# Editing a minibinder against a helix-turn-helix transcriptional regulator

The target was a helix-turn-helix transcriptional regulator from a Chloroflexota bacterium.

Target sequence: MRSRATTQRLSDAYDVLLDGGADESLKPFREVMCEPTRTQIVRALSAGPLSVGDLASILRRSKSATSQHLHVLREAGVVSARRTGRVVNYSLTTAPMVEAAVEVLDRAAAISAV

Starting binder sequence: SLAELEGKLDALFELLDVYDENKGKFSKEMQLFLIKQIKQAADKLYNATVSRGLLTKKMEKRFKKAAAILDRFKEAAENQ

Co-folded model of the target and the binder:
Amino acid sequence: MRSRATTQRLSDAYDVLLDGGADESLKPFREVMCEPTRTQIVRALSAGPLSVGDLASILRRSKSATSQHLHVLREAGVVSARRTGRVVNYSLTTAPMVEAAVEVLDRAAAISAV
Amino acid sequence: SLAELEGKLDALFELLDVYDENKGKFSKEMQLFLIKQIKQAADKLYNATVSRGLLTKKMEKRFKKAAAILDRFKEAAENQ
Repeated sequence: MRSRATTQRLSDAYDVLLDGGADESLKPFREVMCEPTRTQIVRALSAGPLSVGDLASILRRSKSATSQHLHVLREAGVVSARRTGRVVNYSLTTAPMVEAAVEVLDRAAAISAV
Repeated sequence: SLAELEGKLDALFELLDVYDENKGKFSKEMQLFLIKQIKQAADKLYNATVSRGLLTKKMEKRFKKAAAILDRFKEAAENQ
């Protein structure tokens, strides 16, 4: 589980991504954030990869309904699916960028602690 | 202590490497944001080193090198 400081830096990085700026590559993320269930999925996935079963449990919805939302997110390029053994895990396509950004921010904060 | 500040200066150069290794993952807007955050951390470390009277000639050269690297990163980000 991520630390509170790391969780805050994840939120900051996602705020940069979701800023109403001119970056057209982020339009799919902005559009899916208008629907509450898909917003909940994105927030749940911000902490790391999850299966459809995990997401359905978190959302208190059926796997079928959750899969339909994941299909929309995948078609929009917001999530990707990866099989690890018998489990298919979903992750945010921005997760590698955001995780790398958080590492930079964490290290910068440690340097600033003077 | 001087040792603590030198350690943080070492960490600054490691951070520059981490940014450089990962910059291909970042959008232009994220690159500019992160470069600004690194610069702010470097400035704070520099100011603390100066205010404590611990800025050596060697450290001053290292801070100048870090600033030049950050300028190069900013130029590259602005030109994509």

Every structure and every change in binding described here was predicted by computation, not measured.

## Design 1: N22R

Predicted binding to the target improved under N22R. In the binder's first helix, asparagine had rested against target A100. The longer, positively charged arginine hydrogen-bonded to that residue's backbone and formed a salt bridge with target E103. Binder E29 also gained a salt bridge with target R74, so both charge pairs may have helped. This design became the parent.

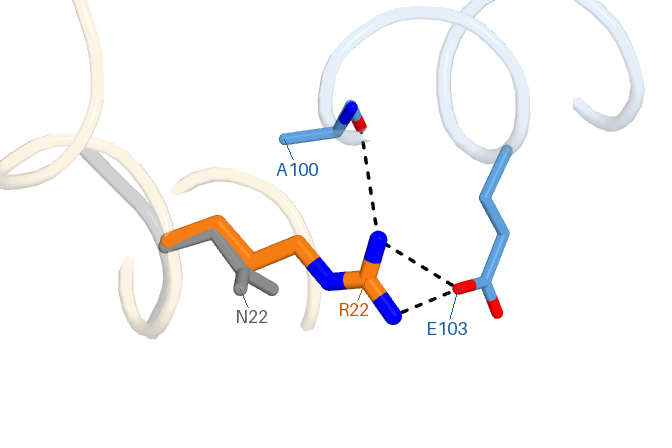
N22R with target A100 and E103, showing the old side chain in gray, the new one in orange and target residues in blue. Here and below, any dashes link polar atoms that lie close in one sampled model; the text counts only contacts that most of the models share.

## Design 2: L5F, F26Y, E29G

The bottom line on L5F, F26Y and E29G was much poorer predicted binding. In the first helix, F5 made fuller contact with target V114. In the loop, Y26 gained a hydrogen bond to the backbone of target A100 but lost M97. Glycine in the second helix gave up E29's hold on target R74, S80 and A81. The losses probably outweighed the gains.

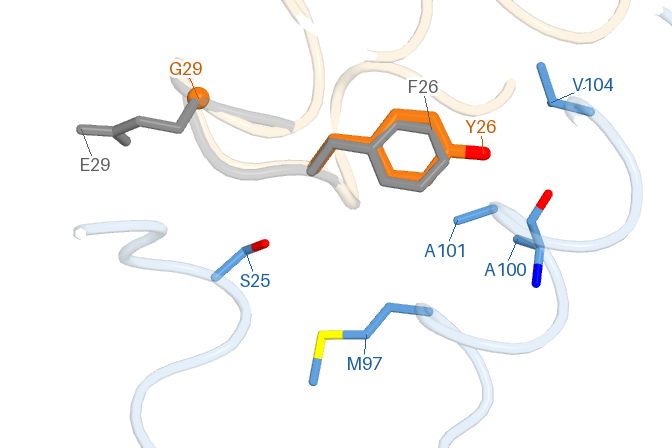
F26Y and E29G with target M97, A100 and A101.

## Design 3: L5V, K8I, Q37E

The predicted effect of L5V, K8I and Q37E was far weaker binding, and the binder could not be placed reliably. In the parent, L5 had grazed target V114, K8 had hydrogen-bonded to the backbone of A110, and Q37 had touched L105. Isoleucine's side chain cannot make that bond, and glutamate would put a charge beside a hydrophobic residue.

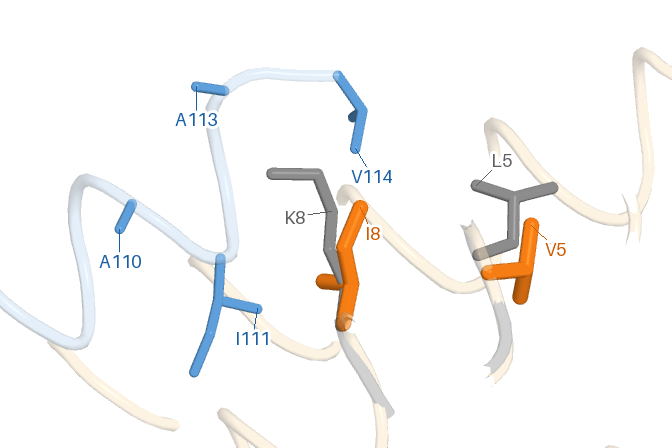
K8I and L5V with target A110, I111, A113 and V114.

## Design 4: E14I

Relative to the parent, E14I seemed to strongly disfavor complex formation in the model. This first-helix glutamate had only brushed target R107. Isoleucine met target T7 instead, and the binder shifted, pulling its L15 off target V104 and R107. The added hydrophobic surface may have encouraged a competing arrangement.

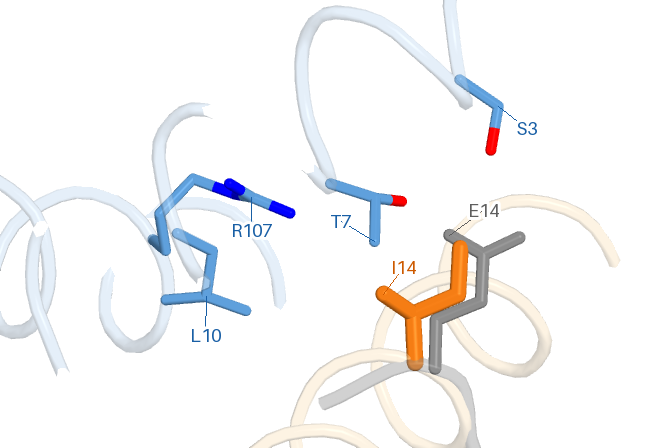
E14I with target S3, T7, L10 and R107.

## Design 5: F26L

What F26L did to predicted binding was weaken it. The loop phenylalanine had covered target M97, A100 and A101, which leucine hardly reached. Binder E29 also lost its salt bridge. A broad ring probably suits this patch because the two alanines offer little for a smaller side chain to touch.

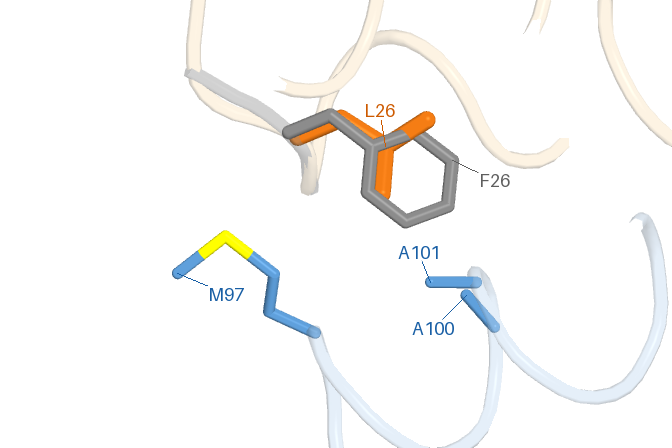
F26L with target M97, A100 and A101.

## Design 6: L15I

Modelled binding was severely impaired under L15I. From the first helix, leucine had nestled among target V104, R107, A108 and I111, whereas isoleucine kept only R107 and I111. The two are the same size and both hydrophobic, so shape was the likely problem: isoleucine branches closer to the backbone.

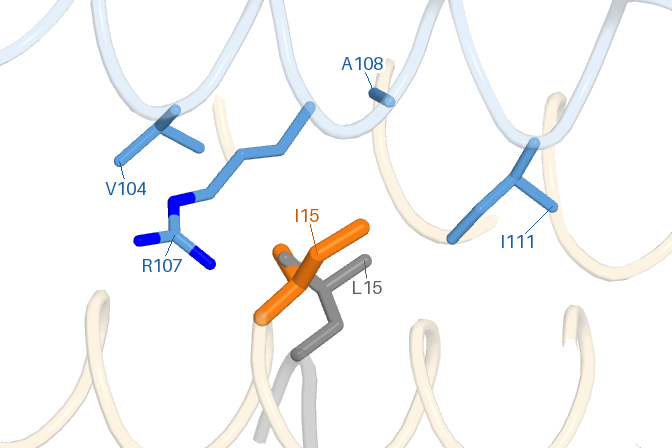
L15I with target V104, R107, A108 and I111.

## Design 7: K8L, R22H, L34R

K8L, R22H and L34R added up to much poorer predicted binding, with no dependable model of the complex. The first two edits replaced side chains that had bonded to target A110 and E103. The third put a charge where the second helix had met target A101, V104 and L105. Burying arginine there would probably be costly, though its effect was not isolated.

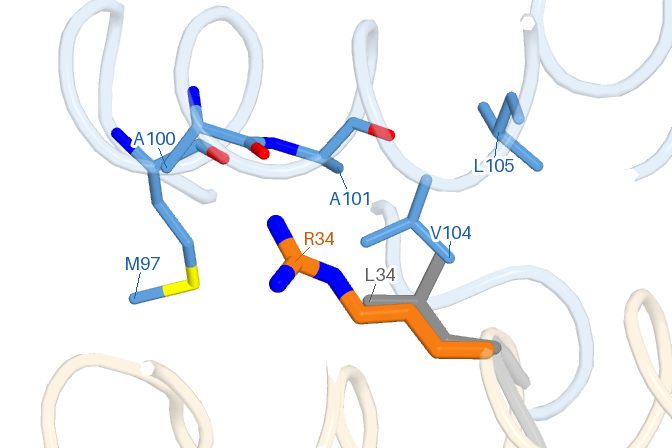
L34R with target A101, V104 and L105.

## Design 8: L15Y, F33G, A41L

The expected effect of L15Y, F33G and A41L was much weaker binding, and no convincing arrangement emerged. Glycine removed a second-helix ring that had touched target P28, F29, A76 and L105. The other edits added bulk where both helices had faced target A108 and I111, possibly crowding that surface.

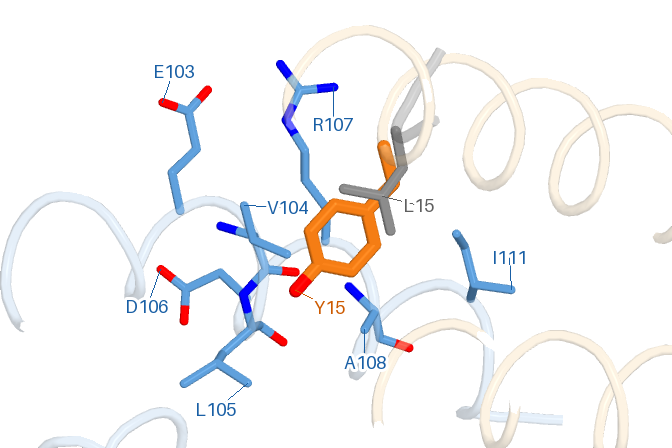
L15Y with target V104, R107, A108 and I111.

## Design 9: L12I

Compared with the parent, L12I was predicted to disfavor the complex sharply. Both side chains reached target I111 from the first helix, but the binder moved: its L15 lost I111, and its E29 lost target R74. A small change in branching apparently carried across the interface.

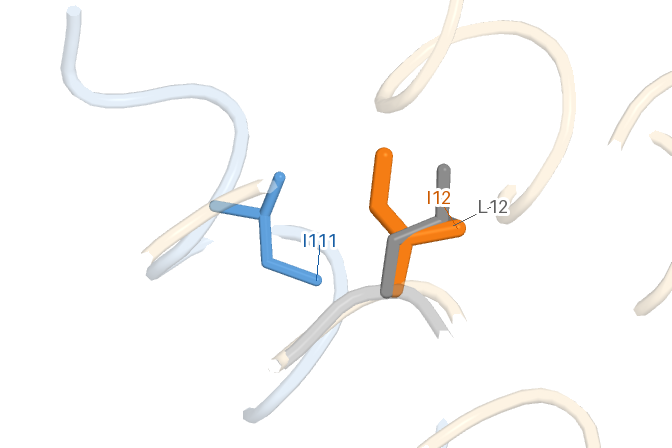
L12I with target I111.

## Design 10: R52Q

What R52Q did to computed binding was weaken it greatly. This second-helix arginine had only skimmed target V114, and glutamine made no lasting contact. Binder K44 also slipped off V114, but these small changes do not explain so large a drop.

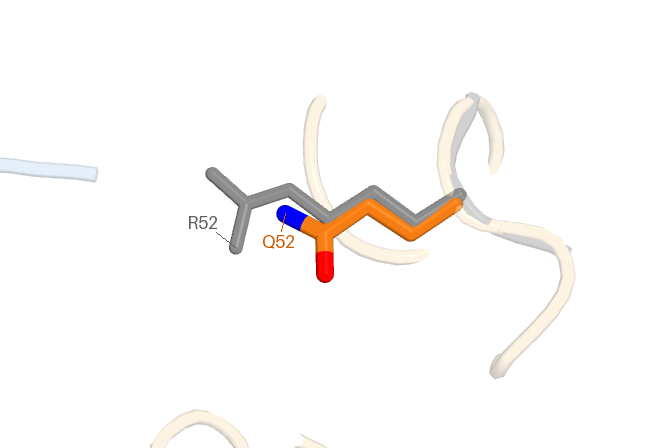
R52Q, with no target residue close enough to draw.

## Design 11: E29N, I38A, K44R

Predicted binding was impaired under E29N, I38A and K44R, all in the second helix. N29 lost the salt bridge to target R74, and A38 no longer reached target V104. R44 kept a hydrogen bond to the backbone of target S112 but lost the packing there and on V114. A new salt bridge between binder E14 and target R107 apparently could not compensate.

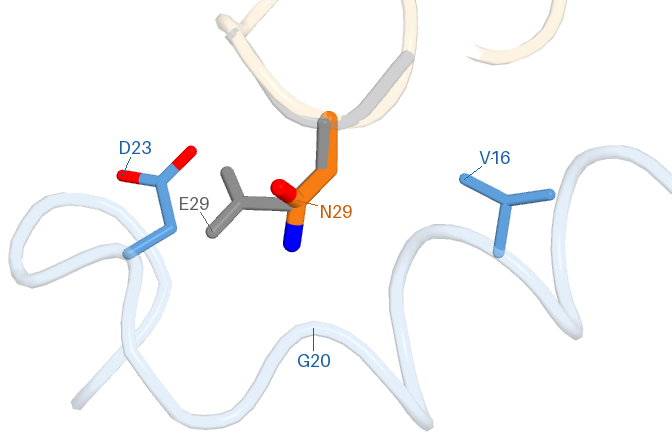
E29N with target V16, G20 and D23.

## Design 12: E29F

The verdict on E29F was poorer predicted binding. The ring settled against target A22, abandoning glutamate's contacts with R74, S80 and A81, and binder M30 moved toward target A13, V16 and L17. This lone edit suggested that glutamate's polar bonds were worth more here than extra hydrophobic surface.

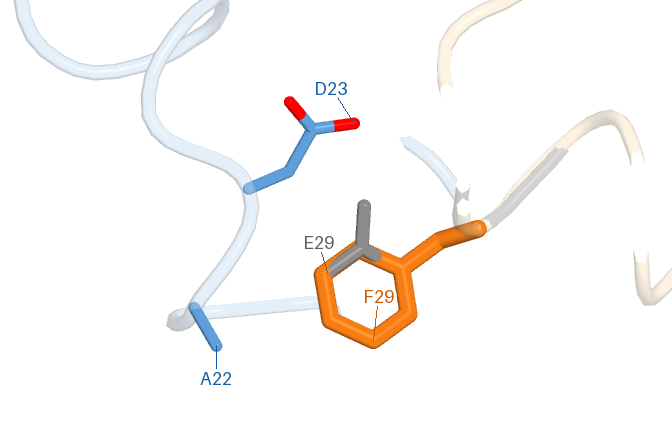
E29F with target A22 and D23.

## Design 13: L15A, L16M, R22N

The modelled effect of the first-helix edits L15A, L16M and R22N was far weaker binding. Alanine kept only target R107 from leucine's cluster of partners, asparagine lost the salt bridge to target E103, and the binder shifted. Position 16 made no stable target contact before or after, leaving the other two edits as the likelier causes.

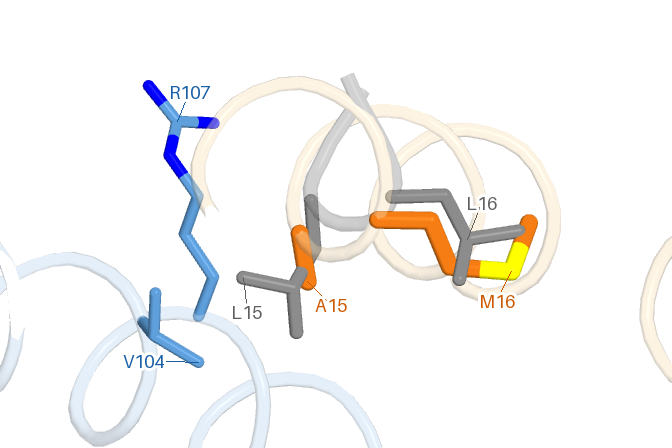
L15A and L16M with target V104 and R107.

## Design 14: A11R, K25E, R52V

Relative to the parent, A11R, K25E and R52V seemed to favor complex formation in the model. In the first helix, R11 touched target I111 as alanine had, and E25 stayed at the fringe of target M97 and A100. In the second, V52 made no lasting contact. Binder R22 gained packing against target A100, while A41 lost I111. These contacts neither explain the gain nor single out an edit. All three edits joined N22R in the new parent.

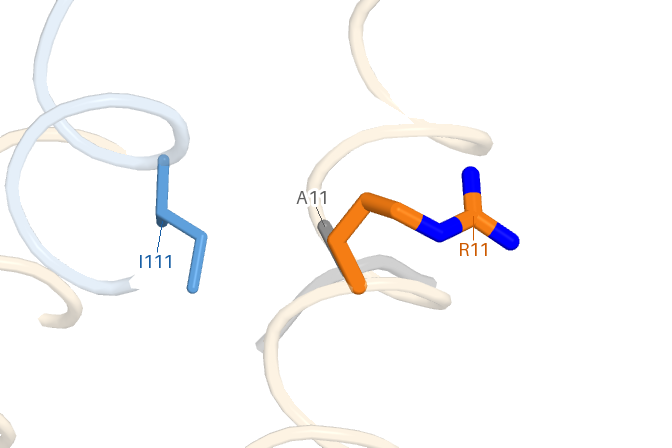
A11R with target I111.

## Design 15: R11H, L15F, E29K

R11H, L15F and E29K greatly weakened predicted binding and left the binder's placement uncertain. Histidine replaced a residue that had touched target I111, and phenylalanine may have been too bulky for leucine's site. Lysine reversed the charge that had paired with target R74, plausibly turning attraction into repulsion.

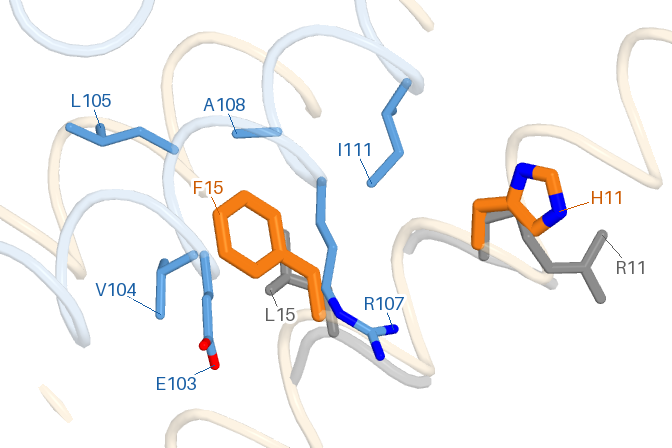
L15F and R11H with target V104, R107, A108 and I111.

## Design 16: E25V, E29K, A41L

Computed binding was badly impaired under E25V, E29K and A41L, and no trustworthy structure resulted. Binder E25 had been peripheral, so suspicion fell more on the other edits. Lysine again brought a like charge toward target R74, and leucine may not have fitted where alanine had met target A108.

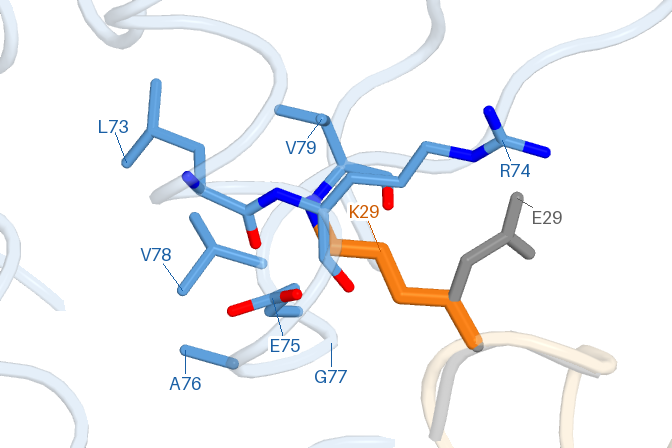
E29K with target R74, E75, A76 and G77.

## Design 17: R22H, M30L, A48W

The bottom line on R22H, M30L and A48W was much poorer predicted binding. Histidine, shorter and mostly neutral, kept target A100 but lost the E103 salt bridge. In the second helix, L30 retained target M97 and A101 but lost F29 and G77, while W48 touched only V114, as alanine had. Binder E29's salt bridge also broke, so losing both charge pairs may have mattered.

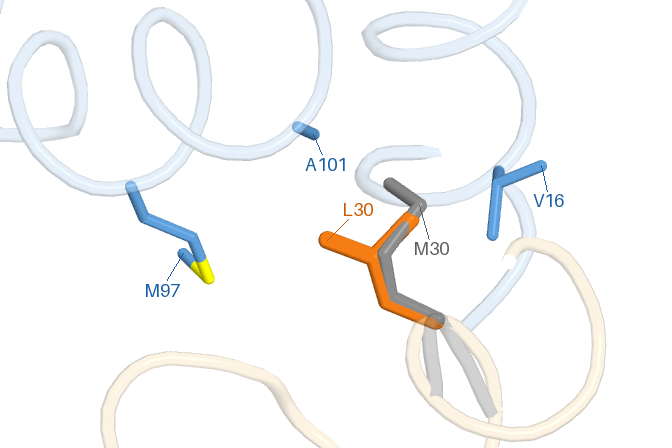
M30L with target V16, M97 and A101.

## Design 18: K8A, E29L, M30H

The expected effect of K8A, E29L and M30H was far weaker binding, with no clear way for the chains to fit together. Alanine could not supply lysine's hydrogen bonds to the backbone of target A110 and A113, nor could leucine form a salt bridge with target R74. Histidine also replaced a flexible, hydrophobic methionine with a polar ring. Any of these could have contributed.

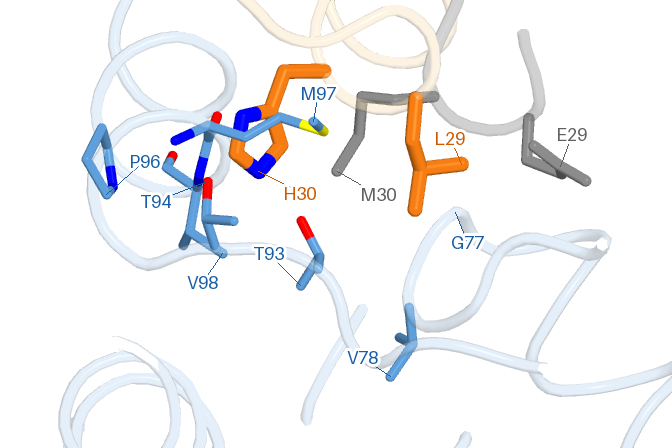
E29L and M30H with target G77, T93 and M97.

## Design 19: F26P

Against the parent, F26P was predicted to disfavor complex formation strongly. The loop residue left target M97, A100 and A101 for L18, and the binder sat in a different position. Proline both removes the aromatic ring and restricts the backbone, and either change could have disturbed the fit.

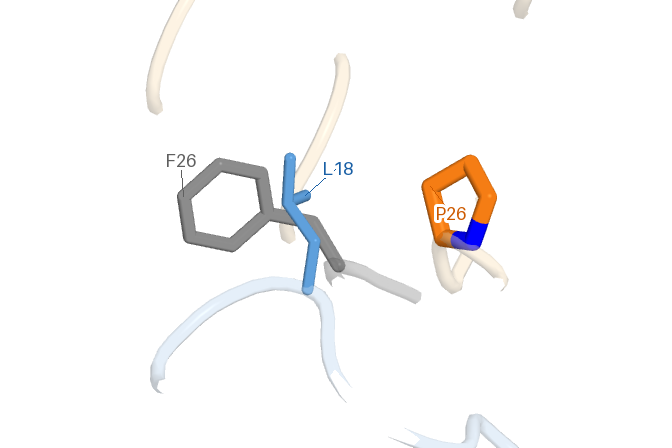
F26P with target L18.

## The final design

Design 14 was the best overall, carrying A11R, N22R, K25E and R52V. Its predicted binding was far better than the starting binder's, and its interface was modelled with confidence.

Final binder sequence: SLAELEGKLDRLFELLDVYDERKGEFSKEMQLFLIKQIKQAADKLYNATVSVGLLTKKMEKRFKKAAAILDRFKEAAENQ

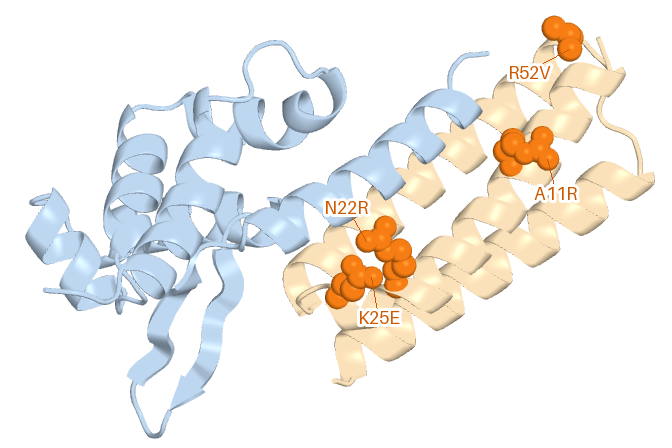
The final complex, with the target in pale blue, the binder in pale orange and side chains that differ from the start as orange spheres.

## What this target wants from a binder

The predictions favored a closely fitted hydrophobic face against the target helix running from M97 to S112. That meant leucine at binder positions 12 and 15, where even isoleucine fared much worse, and phenylalanine at 26 over target M97, A100 and A101. Binder M30, F33, L34, I38 and the small A41 extended this face, although they were only edited in combinations.

Around that core, the predictions favored polar anchors: arginine at binder position 22 for target E103, and glutamate at 29 for target R74. Binder K8, which bonded to the backbone near the target's C terminus, also looked worth keeping, on less direct evidence.

The predictions argued against reshaping the two leucines, removing the ring at 26, giving up either salt bridge, or placing a hydrophobic isoleucine at 14. More tentatively, they also disfavored a charge at 34 and extra bulk at 41.